The target was a TIGR02391 family protein from Eggerthella.

Target sequence: MVAFELFAIAHNLNAELSTLGITSKEAENDSSLYDHLIVNESLREKTRELYFDGHYTRVIEEAFKLIDNLVKEKASIAPSSSLTGSKLMQMAFSRERPLLRLNQGSSASEADEQLGYMQLFAGCMTGVRNPRAHDANWKDSKMQALQLLVFAEHLIEKVEMAQINEL

Starting nanobody, numbered sequentially along the chain: QVQLVESGGGLVQAGGSLRLSCTASGYDVDIDEDAWYRQAPGKERELVAAIYDEDRIRYADSVKGRFTISRDNTKNTVSLQMDSLKPEDTAVYYCNAYVYDVGEDDSGGFWGQGTQVTVSS

Co-folded model of the target and the binder:
């Protein structure tokens, strides 16, 4: 009788502590960081499971493949087109005749933004995506994956806010 | 440096046609975009037509269906076929070539000297 009552009380206390969100600080910190920082639904669909399963190099590759696909879609470039990667980004966001405009182009600072983001998008395909896609032995840490996912989320936001540039 | 030379301008009656050509010479550089611009007296320069990598083409609304841009890789030439010309098409026409990976200057690439097109009524 007494022992059963003590087990019942301990069980209820553990359930109440779990309900109050008193959990392991290690588990909370890991879940909190990714889930706090990475809020884009498409990026989470592609990367969340891979990230928590420890597939860090693949997480990064998938994030930047998603960016390539989103740029193709928004620029009305057929999925069957061989245009991809650095060349795609340079054509889509070029300073002179972009397909996608990041701003109104009405000042020197806005022109610099357009050119600079074109270079960031193109450089990420060459420097971030390609090494991980082509080198089977490429290794990334958990922290490197999170840093690059945050950057990928920022770039995705730029694609989503971009305006289709009509001639 | 890439140098661009336009030709094919002139005087034509409304409803007529002209074919402009732009030939690139100089260093052996892969040109990624070719374009035609025009500037009428007292107006800002405007984009007329562009041909991108993989022959993706864009036209200004005012010339769609009348103008055709094309590229001849064997002659390093980009052309603008202008049909059904109107007096409003009267302008100096400039070709422009853009190379993505130069990394030196953000000037918009290379420009020709221009060729006059005059359309009389």
């Amino acid at each position: 009788m007494v022992a059963f009552e003590l087990f019942a009380i301990a069980h209820n206390l553990n359930a109440e502590l779990s309900t109050l969100g008193i959990t392991s600080k290690e588990a909370e910190n890991d879940s909190s960081l990714y889930d706090h920082l990475i809020v884009n639904e498409s990026l989470r669909e592609k990367t969340r499971e891979l990230y928590f399963d420890g597939h860090y190099t693949r997480v990064i590759e998938e994030a930047f493949k998603l960016i390539d696909n989103l740029v193709k879609e928004k620029a009305s470039i057929a999925p069957s087109s061989s245009l991809t990667g650095s060349k795609l980004m340079q054509m889509a966001f070029s300073r002179e005749r972009p397909l996608l405009r990041l701003n109104q182009g009405s000042s020197a600072s806005e022109a610099d933004e357009q050119l600079g983001y074109m270079q960031l998008f193109a450089g990420c395909m060459t420097g971030v995506r390609n090494p991980r896609a082509h080198d089977a032995n490429w290794k990334d840490s958990k922290m490197q994956a999170l840093q690059l996912l945050v950057f990928a989320e920022h770039l995705i936001e730029k694609v989503e806010m971009a305006q289709i540039n009509e001639l | 440096q890439v140098q661009l030379v336009e030709s094919g301008g002139g005087l034509v009656q409304a409803g007529g046609s002209l074919r402009l050509s732009c030939t690139a010479s100089g260093y052996d550089v892969d040109i990624d975009e070719d374009a035609w611009y025009r500037q009428a007296p007292g107006k800002e320069r405007e984009l007329v037509a562009a041909i991108y990598d993989e022959d993706r083409i864009r036209y200004a609304d005012s010339v769609k269906g009348r103008f055709t841009i094309s590229r001849d890789n064997t002659k390093n030439t980009v052309s603008l076929q202008m049909d059904s010309l109107k007096p409003e098409d009267t302008a100096v026409y400039y070709c422009n070539a853009y190379v993505y990976d130069v990394g030196e200057d953000d000037s918009g690439g290379f420009w020709g000297q221009g060729t006059q097109v005059t359309v009389s009524s």

All structures and binding outcomes described here were predicted by computer, and none was measured experimentally.

The first step, Y100W in the binder's CDR3, ranked worse than the starting design. Tyr100 had rested against the target's Lys87, Gln90 and Met91, but with tryptophan the binder could not be placed reliably. The larger double ring may have been too bulky for the site, though there were no new contacts to check this against. The starting sequence remained the working design.

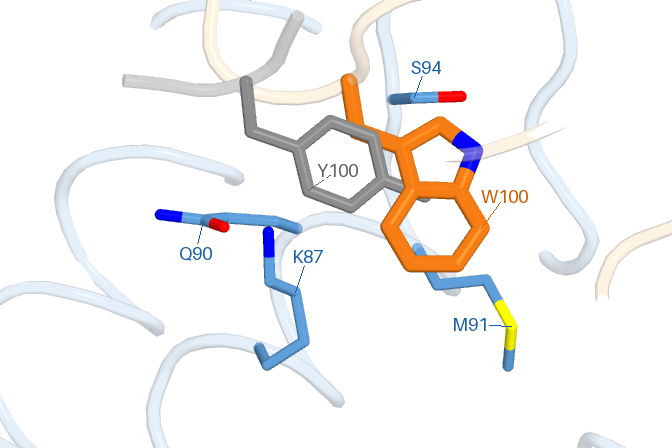
Y100W beside target Lys87, Gln90, Met91 and Ser94, with the old side chain in gray, the new one in orange and target residues in blue. Only one of the repeated predictions is pictured each time, with dashes for its possible hydrogen bonds; some don't hold up in repeat predictions, and the text doesn't count them.

With Y98L, also in CDR3, predicted affinity rose. Tyrosine and leucine both lay against target Glu96, so the contacts did not explain the gain. Possibly the smaller, nonaromatic side chain fitted the space more comfortably. Leu98 entered the working design.

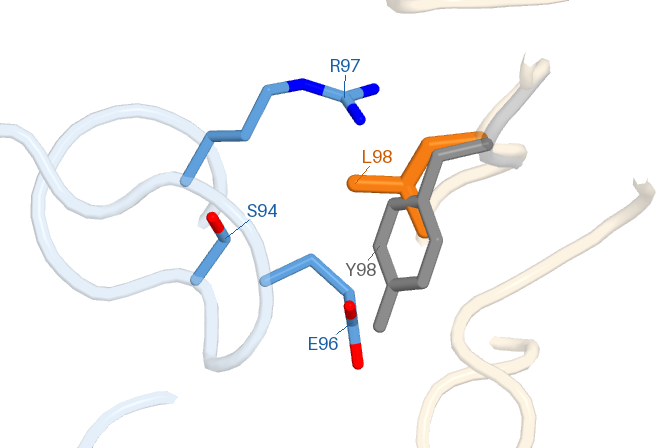
Y98L with target Ser94, Glu96 and Arg97.

E54D, in CDR2, ranked better and was kept. Shortening the acidic side chain by one carbon exchanged a hydrogen bond to target Ser81 for contact with target Met91. Elsewhere, the binder's framework Tyr37 gained a hydrogen bond to target Glu96, while binder Tyr52 lost its bond to the backbone of target Arg97 and binder Asp106 lost its salt bridge to target Arg95. The benefit may therefore have come from a broader resettling of the interface.

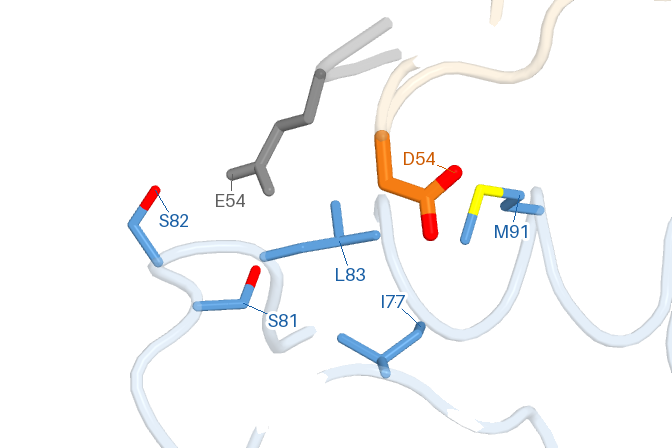
E54D among target Ile77, Ser81, Ser82, Leu83 and Met91.

The CDR2 edit R58K left predicted affinity about level. Lysine, like arginine, formed a hydrogen bond to the backbone of target Asn165 and leaned on target Leu167. Either long, positively charged side chain seemed able to do this job, and the working design kept Arg58.

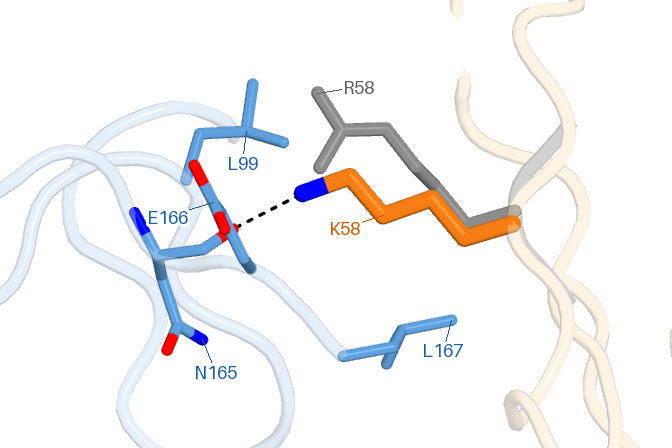
R58K near target Leu99, Asn165, Glu166 and Leu167.

Next came S107E in CDR3, which ranked about the same and was set aside. Serine had only grazed target Arg95, and glutamate only grazed target Arg95 and Glu96. Although the edit put a negative charge near an arginine, no salt bridge formed.

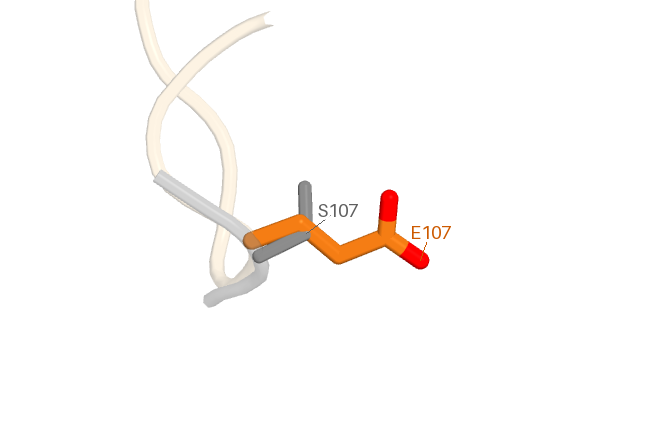
S107E, with no target residue close enough to be drawn.

Y100F/V102T also made little difference to the ranking. Without the tyrosine hydroxyl, binder Phe100 stayed against target Gln90 and Met91 but left Lys87, and binder position 102 had no lasting contact as either valine or threonine. The backbone of binder Asp101 gained a hydrogen bond to target Gln90, while the bonds from binder Tyr37 to target Glu96 and from the binder's Asp106 backbone to target Arg95 disappeared. Gains and losses may have cancelled, and the pair was not adopted.

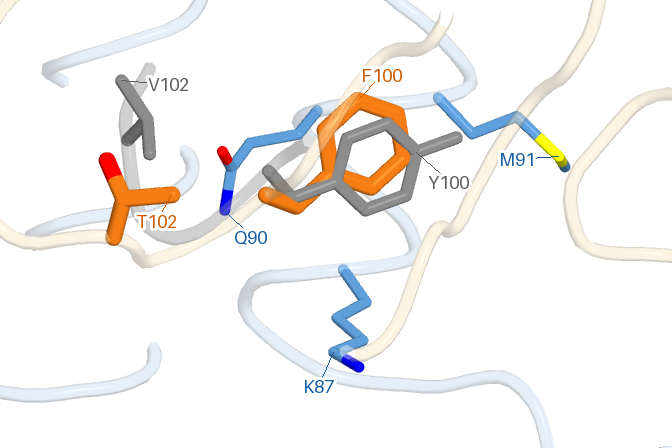
Y100F/V102T with target Lys87, Gln90 and Met91.

Y100F/S107E raised predicted affinity and became part of the working design. This time Phe100 retained the tyrosine's contacts with target Lys87, Gln90 and Met91, and its backbone added a hydrogen bond to Gln90. Binder Asp53 also came against target Met91, while binder Glu107 still only brushed target Arg95 and Glu96. Both edits had already appeared in neutral steps, and Y100F was never tried alone, so the gain could be assigned only to the pair.

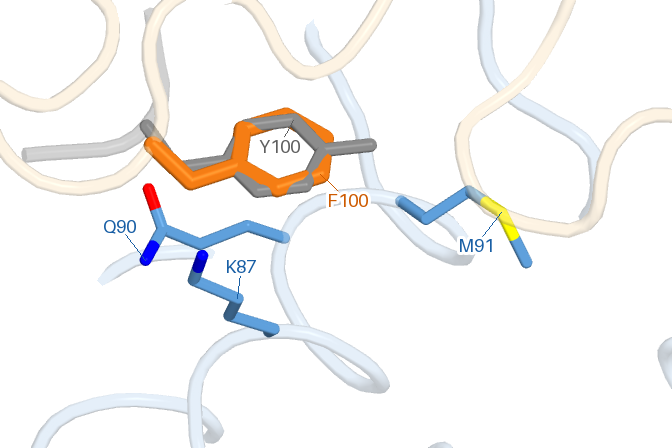
Y100F against target Lys87, Gln90 and Met91.

L98V ranked far worse. In the working design, Leu98 by now lay against target Arg97, which the shorter valine scarcely reached. Binder Asp53 also left target Met91, and hydrogen bonds were lost from the binder's Phe100 backbone to target Gln90 and from binder Glu104 to the backbone of target Glu96. A new bond from binder Arg56 to the backbone of target Ser76 evidently did not compensate. Leucine's extra reach appeared to matter, and it stayed.

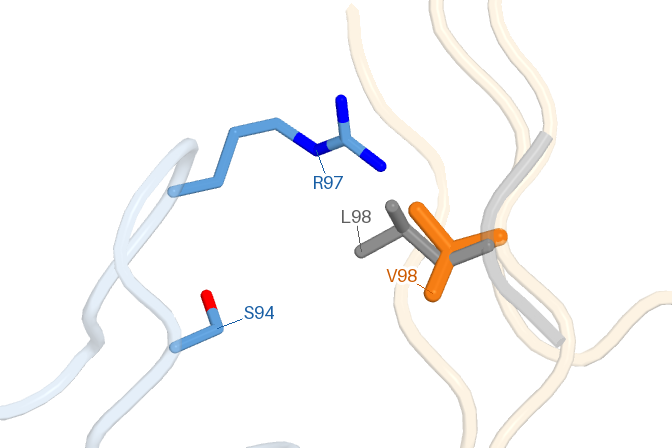
L98V beside target Ser94 and Arg97.

The next step, Y52F/D53L/V102T, ranked better, and all three edits were carried forward. In CDR2, Phe52 kept contact with target Arg97 and Leu99 but gave up Met91. Leu53 reached target Leu83, Lys87 and Met91, where aspartate had met only Met91. Binder position 102 still had no stable partner.

In CDR3, Phe100 gained contact with target Ser94 as Glu104 lost its contact and hydrogen bond there. Binder Asp101 settled against target Lys87 and took over from Phe100 the backbone hydrogen bond to target Gln90. Leucine plausibly suited a patch of nonpolar side chains and lysine's hydrocarbon stem better than a charged aspartate did, but no variant isolated its contribution.

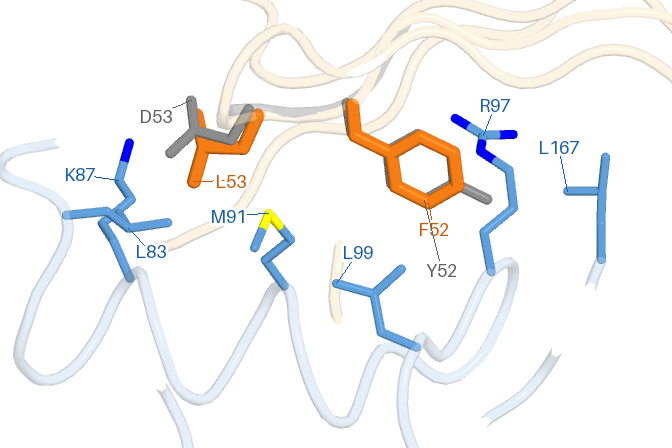
Y52F/D53L with target Leu83, Lys87, Met91, Arg97 and Leu99.

Predicted affinity fell with E33D in CDR1. Glu33 had formed a salt bridge with target Arg97, whereas aspartate made only glancing contact with target Met91 and Arg97. Binder Phe52 gained contact with target Met91, and the binder's Asp106 backbone bonded to target Arg95, but binder Tyr37, Asp105 and Glu107 lost hydrogen bonds to target Glu96, Gln119 and Ser94, respectively. The charge apparently needed glutamate's length to reach its partner, and Glu33 was retained.

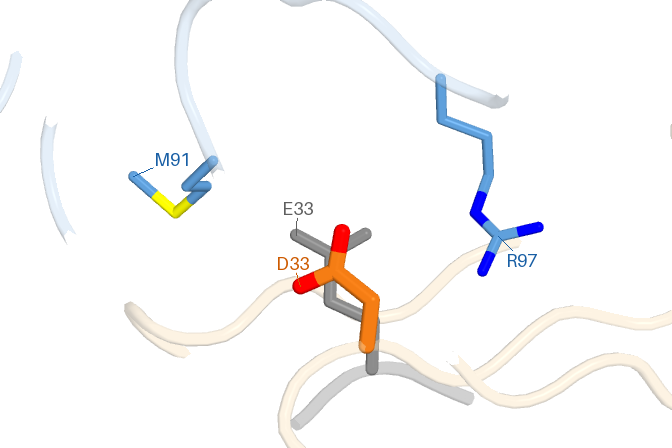
E33D near target Met91 and Arg97.

With D32L/F52M/L98F, predicted affinity fell steeply, and the edits were discarded. Binder Asp32 had formed a salt bridge with target Lys87, binder Phe52 had rested on target Arg97 and Leu99, and binder Leu98 on target Glu96 and Arg97. The variant gave no trustworthy binding arrangement to compare. Losing the charge at 32, losing the ring at 52 or putting a ring back at 98 could each have contributed.

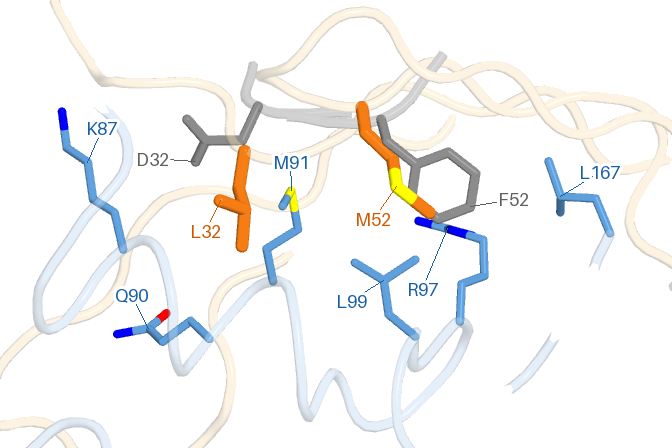
D32L/F52M with target Lys87, Gln90, Met91, Arg97 and Leu99.

D34M, in CDR1, left the ranking essentially unchanged and was not kept. Aspartate and methionine alike only skimmed target Arg97, which may be why exchanging a charged side chain for a nonpolar one mattered so little.

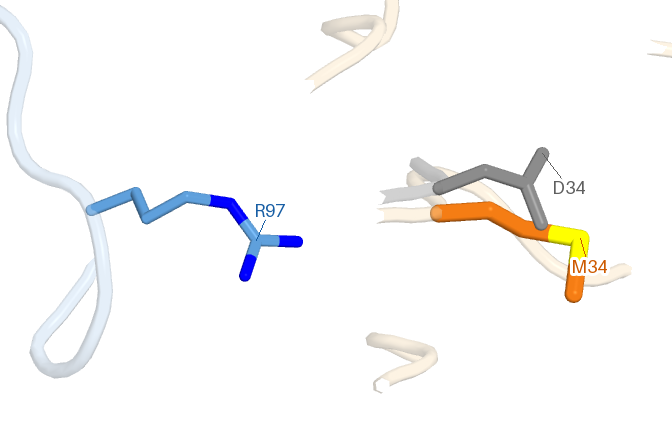
D34M beside target Arg97.

F52I ranked worse, so Phe52 stayed. Isoleucine kept contact with target Leu99 and picked up Met91 but lost Arg97, and binder Arg56 came away from target Leu99. A flat aromatic ring can lie along an arginine side chain, and branched isoleucine was probably a poor substitute despite being hydrophobic too.

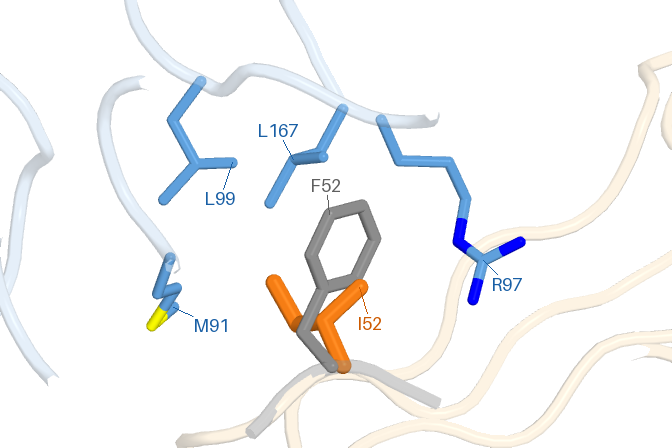
F52I among target Met91, Arg97, Leu99 and Leu167.

F100M lowered predicted affinity and was dropped. Phenylalanine had covered target Gln90, Met91 and Ser94, and methionine no longer met Ser94. Binder Tyr37 also lost its hydrogen bond to target Glu96, and binder Asp106 its contact with target Leu115. Together with the tryptophan result, this suggested that a single aromatic ring fitted better than either a flexible chain or a double ring.

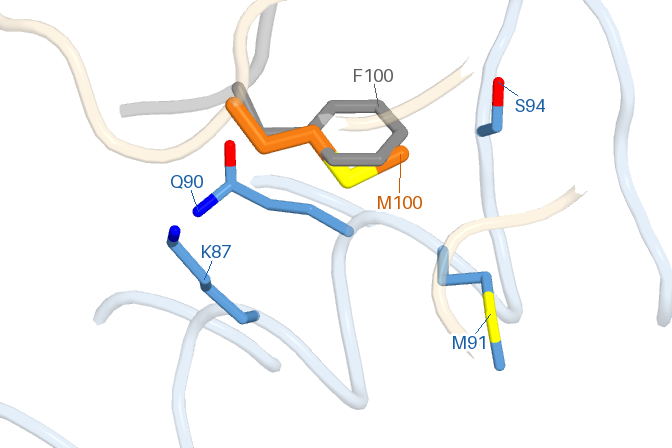
F100M with target Lys87, Gln90, Met91 and Ser94.

R58M/F100L/E107Q ranked worse, leaving the working design as it was. Binder Met58 still touched target Leu167 but could not donate arginine's hydrogen bond to the backbone of target Asn165. Binder Leu100 held target Gln90 and Met91 but lost Ser94. Binder Gln107 kept glutamate's hydrogen bonds to target Ser94 and the Arg95 backbone, while its other backbone partner shifted from Glu96 to Gln90 and its packing from Arg95 to Met118. Binder Tyr37 and Asp106 lost the same contacts as with F100M, hinting that the missing ring contributed, although the edits could not be separated.

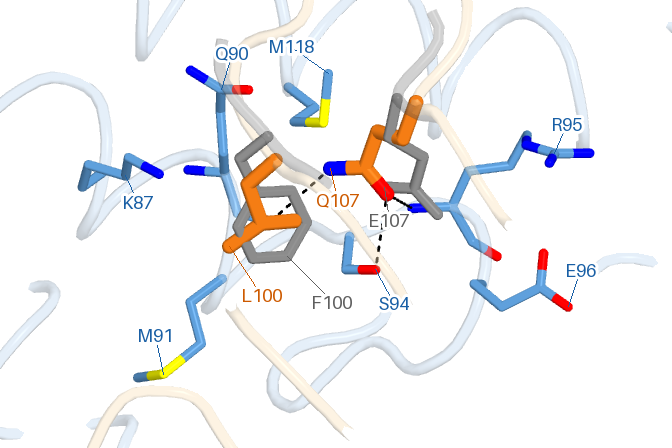
F100L/E107Q with target Gln90, Met91, Ser94, Arg95, Glu96 and Met118.

The best design overall carried Y52F/D53L/E54D/Y98L/Y100F/V102T/S107E. It ranked far better than the start, and its interface was predicted with confidence.

Final sequence: QVQLVESGGGLVQAGGSLRLSCTASGYDVDIDEDAWYRQAPGKERELVAAIFLDDRIRYADSVKGRFTISRDNTKNTVSLQMDSLKPEDTAVYYCNALVFDTGEDDEGGFWGQGTQVTVSS

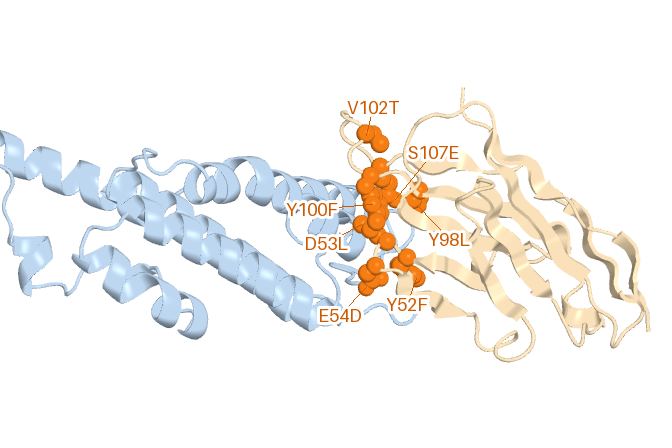
The whole final complex, with the target in pale blue, the binder in pale orange and side chains that differ from the start as orange spheres.

Taken together, the predictions favored a binder that surrounded target Arg97 with a glutamate at 33 long enough for a salt bridge, an aromatic ring at 52 and leucine at 98, supported by hydrogen bonds from binder Tyr37 and Asn96. Against target Leu83, Lys87, Gln90, Met91 and Ser94, they favored the short aspartate at 54 and, as parts of combined edits, leucine at 53 and phenylalanine at 100. Around these, binder Asp32 and Asp106 paired with target Lys87 and Arg95, binder Glu107 hydrogen-bonded to the target loop from Ser94 to Glu96, and either arginine or lysine at 58 reached the backbone of target Asn165. Binder positions 34 and 102 made little contact and appeared tolerant.

The predictions argued against shortening the side chain at 33 or 98, returning to tyrosine at 98, replacing the rings at 52 and 100 with nonaromatic chains, and enlarging 100 to tryptophan. At these positions, keeping the charge or hydrophobic character was not enough to preserve predicted affinity, and length and shape seemed to need matching as well.